Scientist: The target is a DUF4259 domain-containing protein from Blastopirellula, possibly a single domain of it: MGTFGTGVFDNDGALDFVCEMVSQLTDKINTCFEDGSADLEEEGDAVLLPAVAVISLLAKNCHAAPPDLEVIYSWRERFLAIYDQQIDDLDPEPAYKAERRQVVEATFEDLVTLAKMFAEE

The starting binder is a nanobody, numbered sequentially along its chain: QVQLAETGGGLVQPGGARTLSCAASESMDNIQRMGWYRQAPGKPRELVAEINRRGRTLYGDSLKGRFTISRDNAANTVNLQMNNLAPEDTALYYCNADVKRDGRYKVYWGQGTQVTVSS

Computed backbone of the complex, before any changes:
Amino acid sequence: MGTFGTGVFDNDGALDFVCEMVSQLTDKINTCFEDGSADLEEEGDAVLLPAVAVISLLAKNCHAAPPDLEVIYSWRERFLAIYDQQIDDLDPEPAYKAERRQVVEATFEDLVTLAKMFAEE
Amino acid sequence: QVQLAETGGGLVQPGGARTLSCAASESMDNIQRMGWYRQAPGKPRELVAEINRRGRTLYGDSLKGRFTISRDNAANTVNLQMNNLAPEDTALYYCNADVKRDGRYKVYWGQGTQVTVSS
Repeated sequence: MGTFGTGVFDNDGALDFVCEMVSQLTDKINTCFEDGSADLEEEGDAVLLPAVAVISLLAKNCHAAPPDLEVIYSWRERFLAIYDQQIDDLDPEPAYKAERRQVVEATFEDLVTLAKMFAEE
Repeated sequence: QVQLAETGGGLVQPGGARTLSCAASESMDNIQRMGWYRQAPGKPRELVAEINRRGRTLYGDSLKGRFTISRDNAANTVNLQMNNLAPEDTALYYCNADVKRDGRYKVYWGQGTQVTVSS
């Protein structure tokens, strides 16, 4: 078992553990798209976006490699398309609609930024 | 490695129709999702349409029901029927696919096929 520092995640065992968590979250996100749970009216809306955010926390704070950049780009385009096509069916307050869209964009952009940093090395 | 080959691009008059086809080198049963994206010069790449293994589709917001994606499992292709084309639809159209193998997801892209709608 390789150890390369004193931090909680500064060893290969801890990295394997958090990478498995990233894999499980990735599967959950993709399942949401596959089975329709990504729709804003479904419970998966509350799962998909938080799962993306948790992957970012694991990458940023636990040294877990995020998914490939192209996977994240695909998620962003697909979820924004869902959001833009469905949000008005929920009759939202205009301020909420604009603010929530910005949160969605930022959530994916945070993960994109982290994935680019990991891809550099 | 999955290879994707787009066909069907070319020059089209406004109001015209065109069908793009994407052939995959791997069985459609092993592909989680296939889709079409497009990119016009100076603009970001945007989703046009996608279809997953269960036949569930998703369309880009700006298409106004003019485009239809379908899959042909016998031909191992995904097709994009484009109707009532306008100059704004001029772009390089890319096929892509999501594949899960050995617990990992990967995205593969075709080389793209140009659709040009004359003004």

Colleague: All the structures and binding outcomes here are computed predictions, and none comes from an assay.

Scientist: Is V107I, in the binder's CDR3, predicted to weaken or strengthen binding?

Colleague: Neither; it's steady. Valine and the larger isoleucine both rest against target E70 and V71. Elsewhere, binder L47 gains contact with target E77, while binder D98 and K106 lose salt bridges. The starting sequence remains our working design.

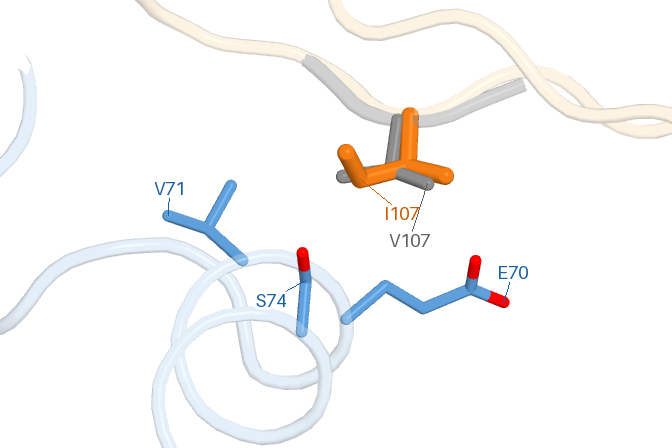
V107I near target E70, V71 and S74, with the old side chain gray, the new one orange and target residues blue. Throughout, dashed lines are the polar contacts of just the one model drawn; the description keeps to bonds found in a majority of the models.

Scientist: Would you classify predicted binding with Q32N, in CDR1, as increased, decreased or unchanged?

Colleague: Increased. Glutamine only grazes target E34, whereas asparagine hydrogen-bonds to it. The shorter side chain probably places its amide better, although binder R54 loosens its contact with E34. Q32N joins the working design.

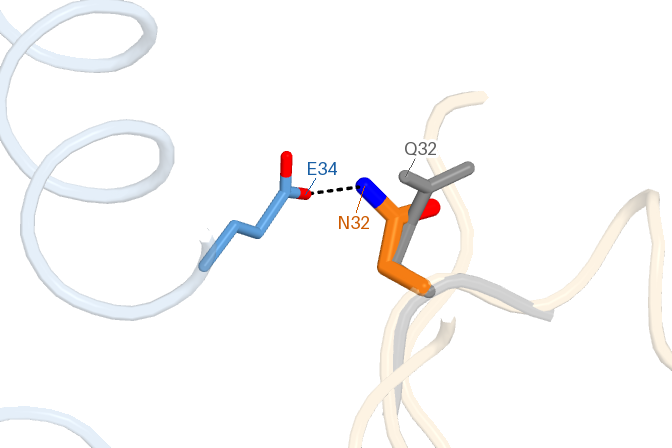
Q32N beside target E34.

Scientist: On that new background, is V107I a predicted improvement?

Colleague: No, it's on par. Isoleucine again meets target E70 and V71, so its extra carbon seems to add little. Valine stays.

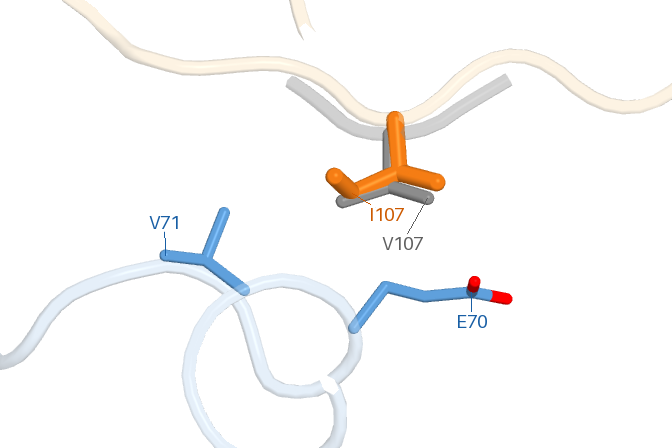
V107I with target E70 and V71.

Scientist: Suppose I claim that R33A+R54K and the working design are predicted to bind about equally. True or false?

Colleague: False; the mutant is predicted to bind better. In CDR1, R33 hydrogen-bonds to target S74 but also presses its positive charge against target R78. Alanine gives up the bond and plausibly relieves the repulsion. In CDR2, lysine lies against target E34, which R54 only brushes. Either change could be responsible, and both are kept.

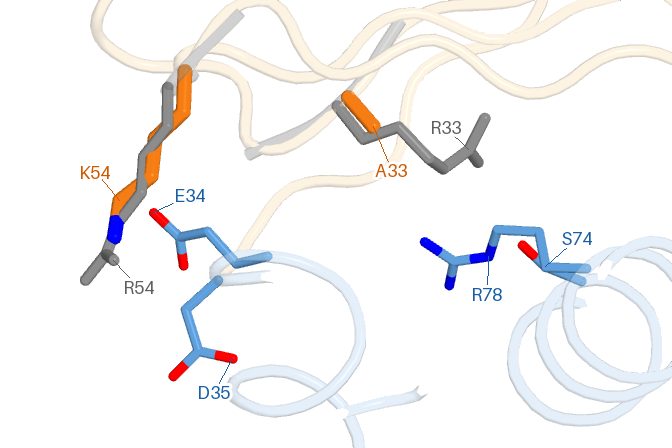
R33A+R54K among target E34, D35, S74 and R78.

Scientist: Does R56H, in CDR2, reduce predicted affinity?

Colleague: Yes, it does. Arginine lies over target G36 and forms a salt bridge with D39. Histidine, shorter and mostly neutral, instead contacts target D35 and hydrogen-bonds to the E34 backbone. Binder K54 gains a salt bridge to target D35, but that apparently can't replace the one to D39. Arginine stays.

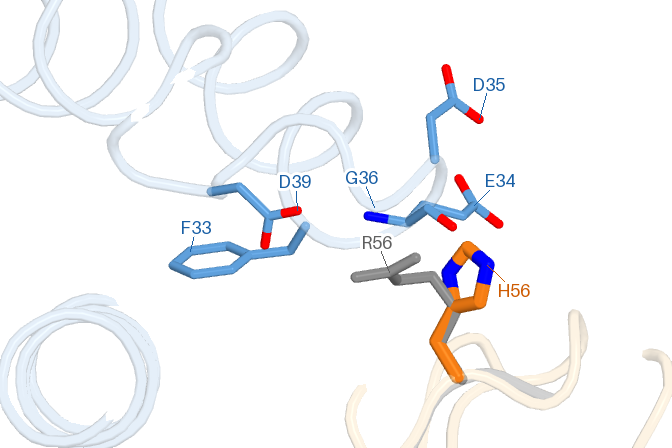
R56H near target E34, D35, G36 and D39.

Scientist: Does K54Y+Y105H strengthen or weaken predicted binding?

Colleague: It weakens it greatly. In the working design, K54 contacts target E34, while Y105 in CDR3 spreads across target T26, D27, N30 and V71 and hydrogen-bonds to D27. The mutant has no reliable predicted placement, so its contacts are unknown and neither change can be singled out.

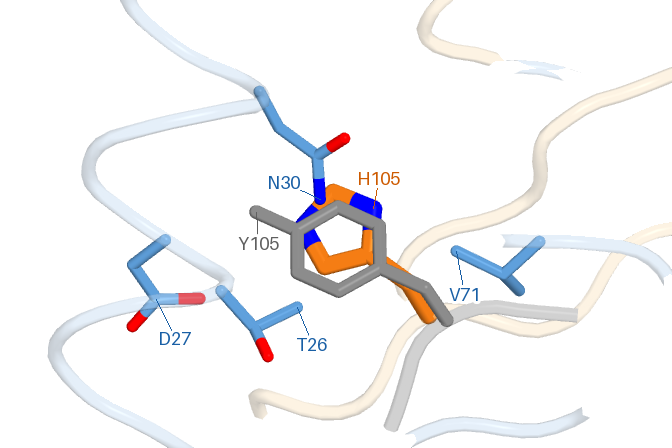
The Y105H change with target T26, D27, N30 and V71.

Scientist: How would you classify the predicted effect of R56D?

Colleague: Binding is sharply decreased. The salt bridge to target D39 disappears, and aspartate hardly reaches E34, D35 or G36. A negative charge is probably unwelcome beside this acidic stretch, even though binder T52's position, still N52, and K54 gain backbone hydrogen bonds there.

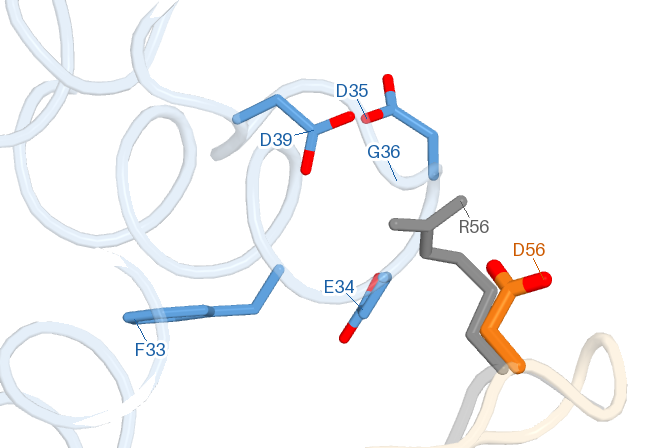
R56D beside target E34, D35, G36 and D39.

Scientist: Is R56G+D98W predicted to improve on the working design?

Colleague: No, it's a big step backward, and the way it sits on the target is uncertain. Glycine cannot make R56's salt bridge to target D39, nor can tryptophan make the one from D98, in CDR3, to target R78. Losing R56 has already proved costly in the predictions, so I can't say what tryptophan's bulk adds.

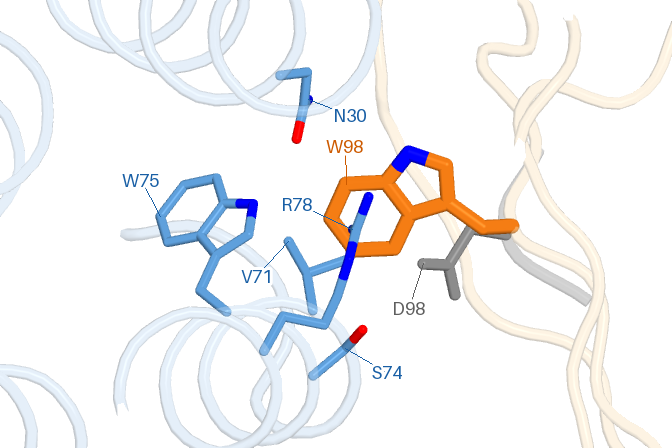
The D98W change among target N30, V71, S74, W75 and R78.

Scientist: True or false: D98L leaves predicted binding about the same?

Colleague: False; the mutant is predicted to bind better. Leucine gives up the salt bridge to target R78 and only skims N30, V71 and R78, so the contacts don't explain the gain. Perhaps a nonpolar side chain is easier to bury here than a charged one. D98L is carried forward.

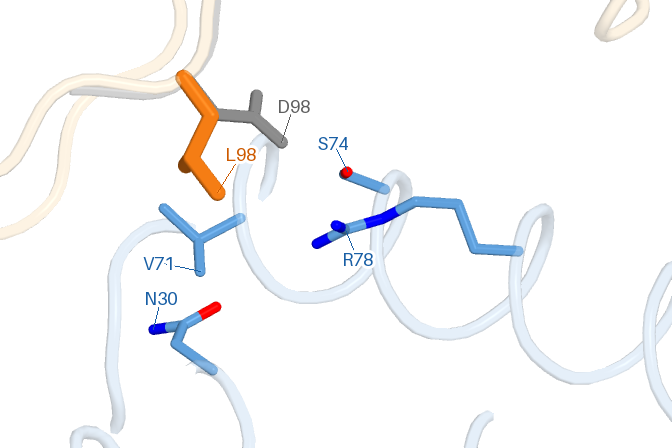
D98L near target N30, V71, S74 and R78.

Scientist: Does Y59K+G103E lower the predicted affinity?

Colleague: No, it leaves it as is. Binder position 59, in CDR2, hydrogen-bonds to target Q85 through its backbone, which lysine does just as tyrosine does. In CDR3, glycine and glutamate at 103 both scarcely meet target S23. Neither change is adopted.

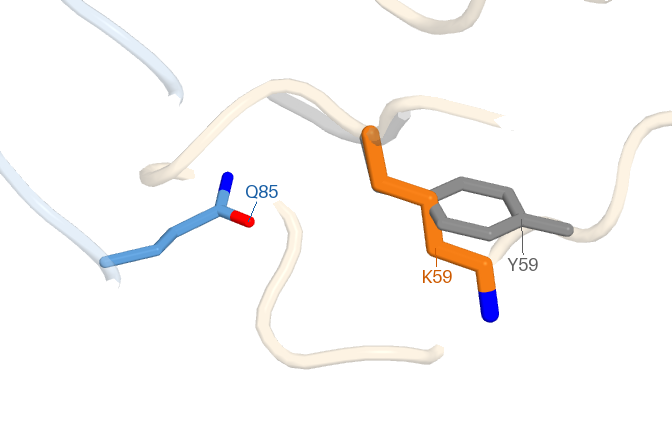
The Y59K change beside target Q85.

Scientist: Is R56V expected to weaken binding or strengthen it?

Colleague: Weaken it. Arginine covers target D35 and G36 and pairs with D39, while valine makes only glancing contact from F33 to G36. As with histidine, binder K54 picks up a salt bridge to target D35 and binder L58 loses contact with target A81. The site seems to need both reach and positive charge, so R56 stays.

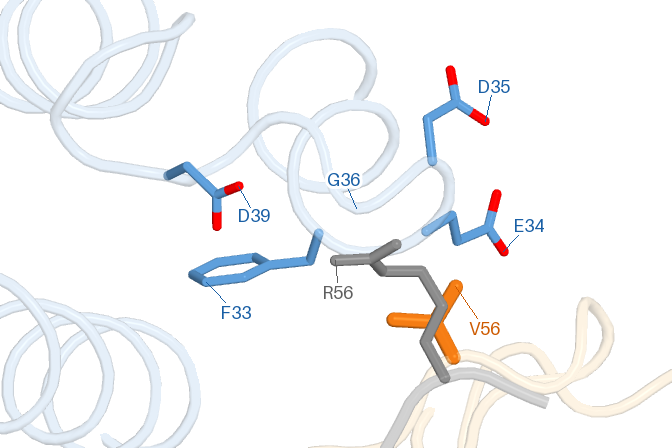
R56V along target F33 to G36 and D39.

Scientist: With R104F+Y105P, is predicted binding increased, decreased or unchanged?

Colleague: Greatly decreased, with no dependable arrangement on the target. R104 is only in light contact with target D68, but Y105 has broad packing and its bond to target D27 to lose. Proline could also distort CDR3, though the pair doesn't separate these effects.

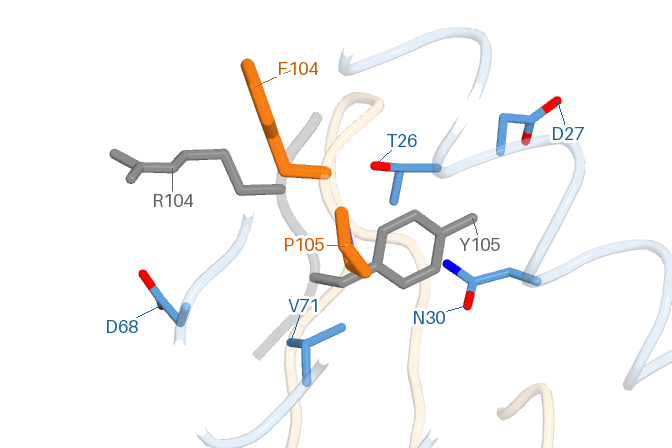
R104F+Y105P with target T26, D27, N30, D68 and V71.

Scientist: Is Y105N on its own a predicted improvement?

Colleague: No, it's a long step backward, and again the mutant can't be placed with confidence. Asparagine can hydrogen-bond, but it probably lacks the length and flat surface to span target T26, D27, N30 and V71. Tyrosine stays.

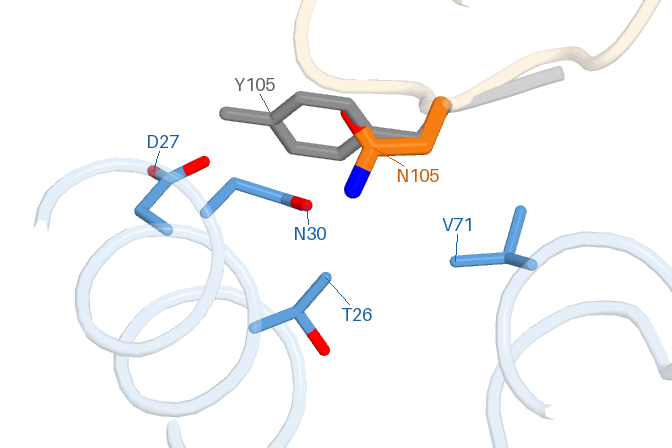
Y105N, laid onto the earlier design's pose, with target T26, D27, N30 and V71.

Scientist: My claim is that N52T, in CDR2, is predicted to bind about as well as the working design. True or false?

Colleague: False; it's predicted to bind better. Threonine retains asparagine's hydrogen bond to the backbone of target E34 and also nestles against that residue. Binder N32 now packs against E34 too, and binder K54 against target D35. The small branched side chain appears to allow a closer fit, and N52T enters the working design.

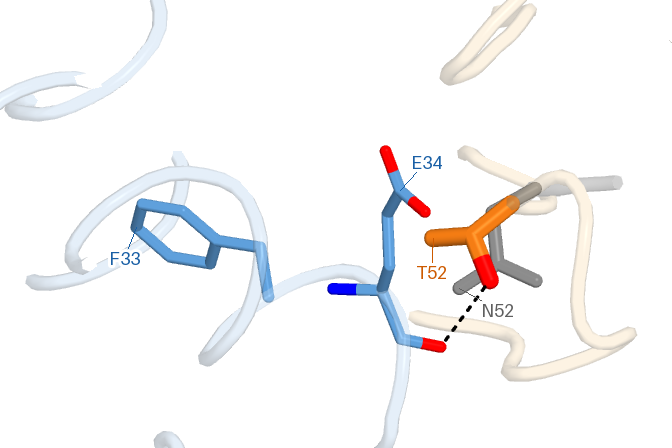
N52T beside target F33 and E34.

Scientist: Does K54Y+V107E reduce the modelled affinity?

Colleague: Yes, by a lot. Tyrosine still touches target E34 but loses D35 and removes a positive charge from beside both. Glutamate keeps valine's contacts with target E70 and V71 and adds a hydrogen bond to S74, yet puts a negative charge next to E70. Both could be electrostatic penalties, and neither is isolated.

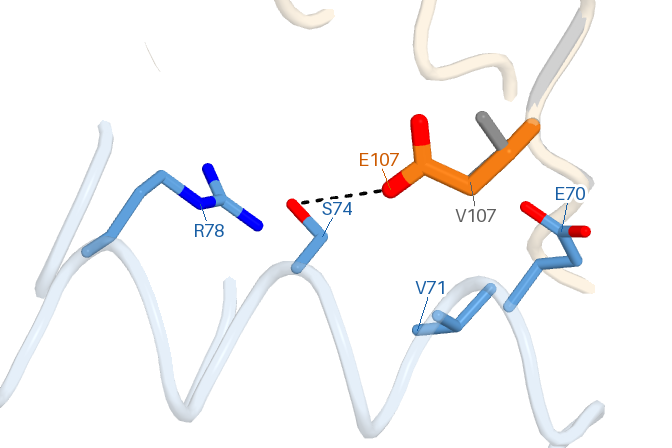
The V107E change with target E70, V71, S74 and R78.

Scientist: Does R53Y+Y105H weaken or strengthen binding in the prediction?

Colleague: It weakens it severely. In CDR2, R53's salt bridge to target E34 becomes simple packing, and binder T52 loses its bond to the E34 backbone. Histidine at 105 touches the same target residues as tyrosine but hydrogen-bonds to N30 instead of D27. The loss could come from either site or both.

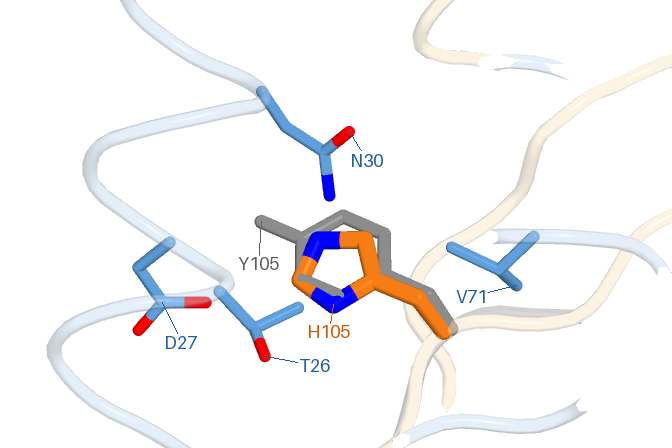
The Y105H change among target T26, D27, N30 and V71.

Scientist: How would you classify predicted binding with Y59F?

Colleague: Unchanged. The backbone hydrogen bond to target Q85 survives removal of the hydroxyl, as it survives lysine, which suggests that this side chain matters little. The working design keeps tyrosine.

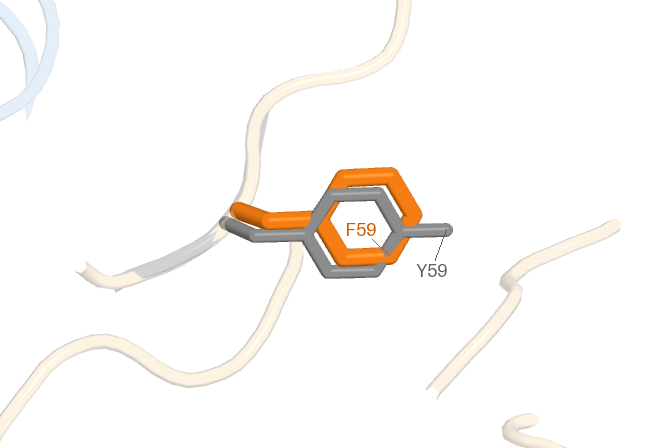
Y59F, with no target residue close enough to be drawn.

Scientist: Is Y105I predicted to be an improvement?

Colleague: No, it's a major step backward. Isoleucine keeps contact with target N30 and V71 but loses T26 and D27, including the hydrogen bond. Binder G103 and R104 make new hydrogen bonds, while binder N32 and Y37 lose packing. Hydrophobic bulk alone apparently can't replace tyrosine's ring and hydroxyl.

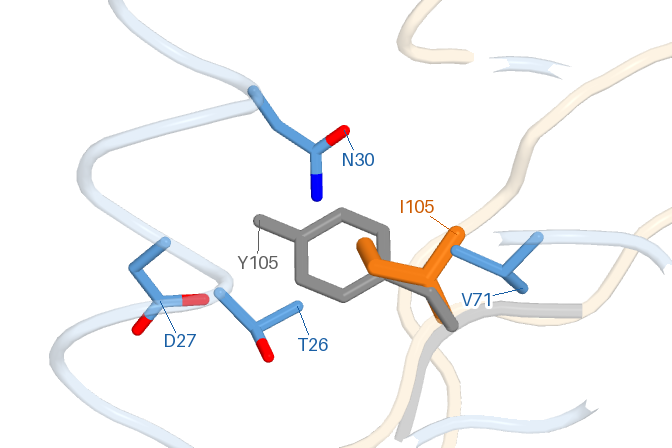
Y105I near target T26, D27, N30 and V71.

Scientist: Which design comes out best overall?

Colleague: The one carrying Q32N+R33A+N52T+R54K+D98L. It is predicted to bind far better than the start, with a confidently modelled interface. Its sequence is: QVQLAETGGGLVQPGGARTLSCAASESMDNINAMGWYRQAPGKPRELVAEITRKGRTLYGDSLKGRFTISRDNAANTVNLQMNNLAPEDTALYYCNALVKRDGRYKVYWGQGTQVTVSS

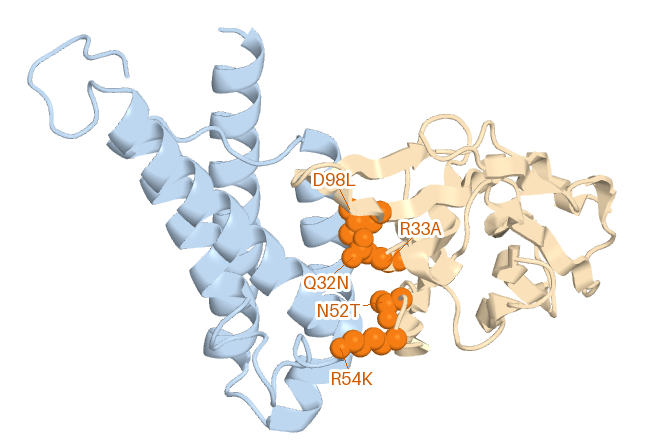
The whole final complex, with the target pale blue, the binder pale orange and side chains that differ from the start as orange spheres.

Scientist: So what does this target want from a binder?

Colleague: The predictions favor two anchors most clearly: a long, positive arginine at binder position 56 reaching target D39, and a tyrosine at 105 covering target T26, D27, N30 and V71 while bonding to D27. Around target E34 and D35, they favor compact polar residues, N32 and T52, with R53 and K54 supplying positive charge. Binder K100 pairs with target D27, and binder R104 and K106 with target D68, though those salt bridges aren't tested individually.

Near target R78, the favored design keeps binder E50's salt bridge and packing from L47 and L58, with a small residue at 33 and a leucine at 98 that finally rests on target V71. Binder position 107 takes valine or isoleucine, and 59 tolerates different side chains because its backbone makes the contact.

The predictions argue against shortening R56, making it acidic, or replacing Y105. More tentatively, since the evidence comes from paired changes, avoid arginine at 33, tyrosine at 53 or 54, and glutamate at 107.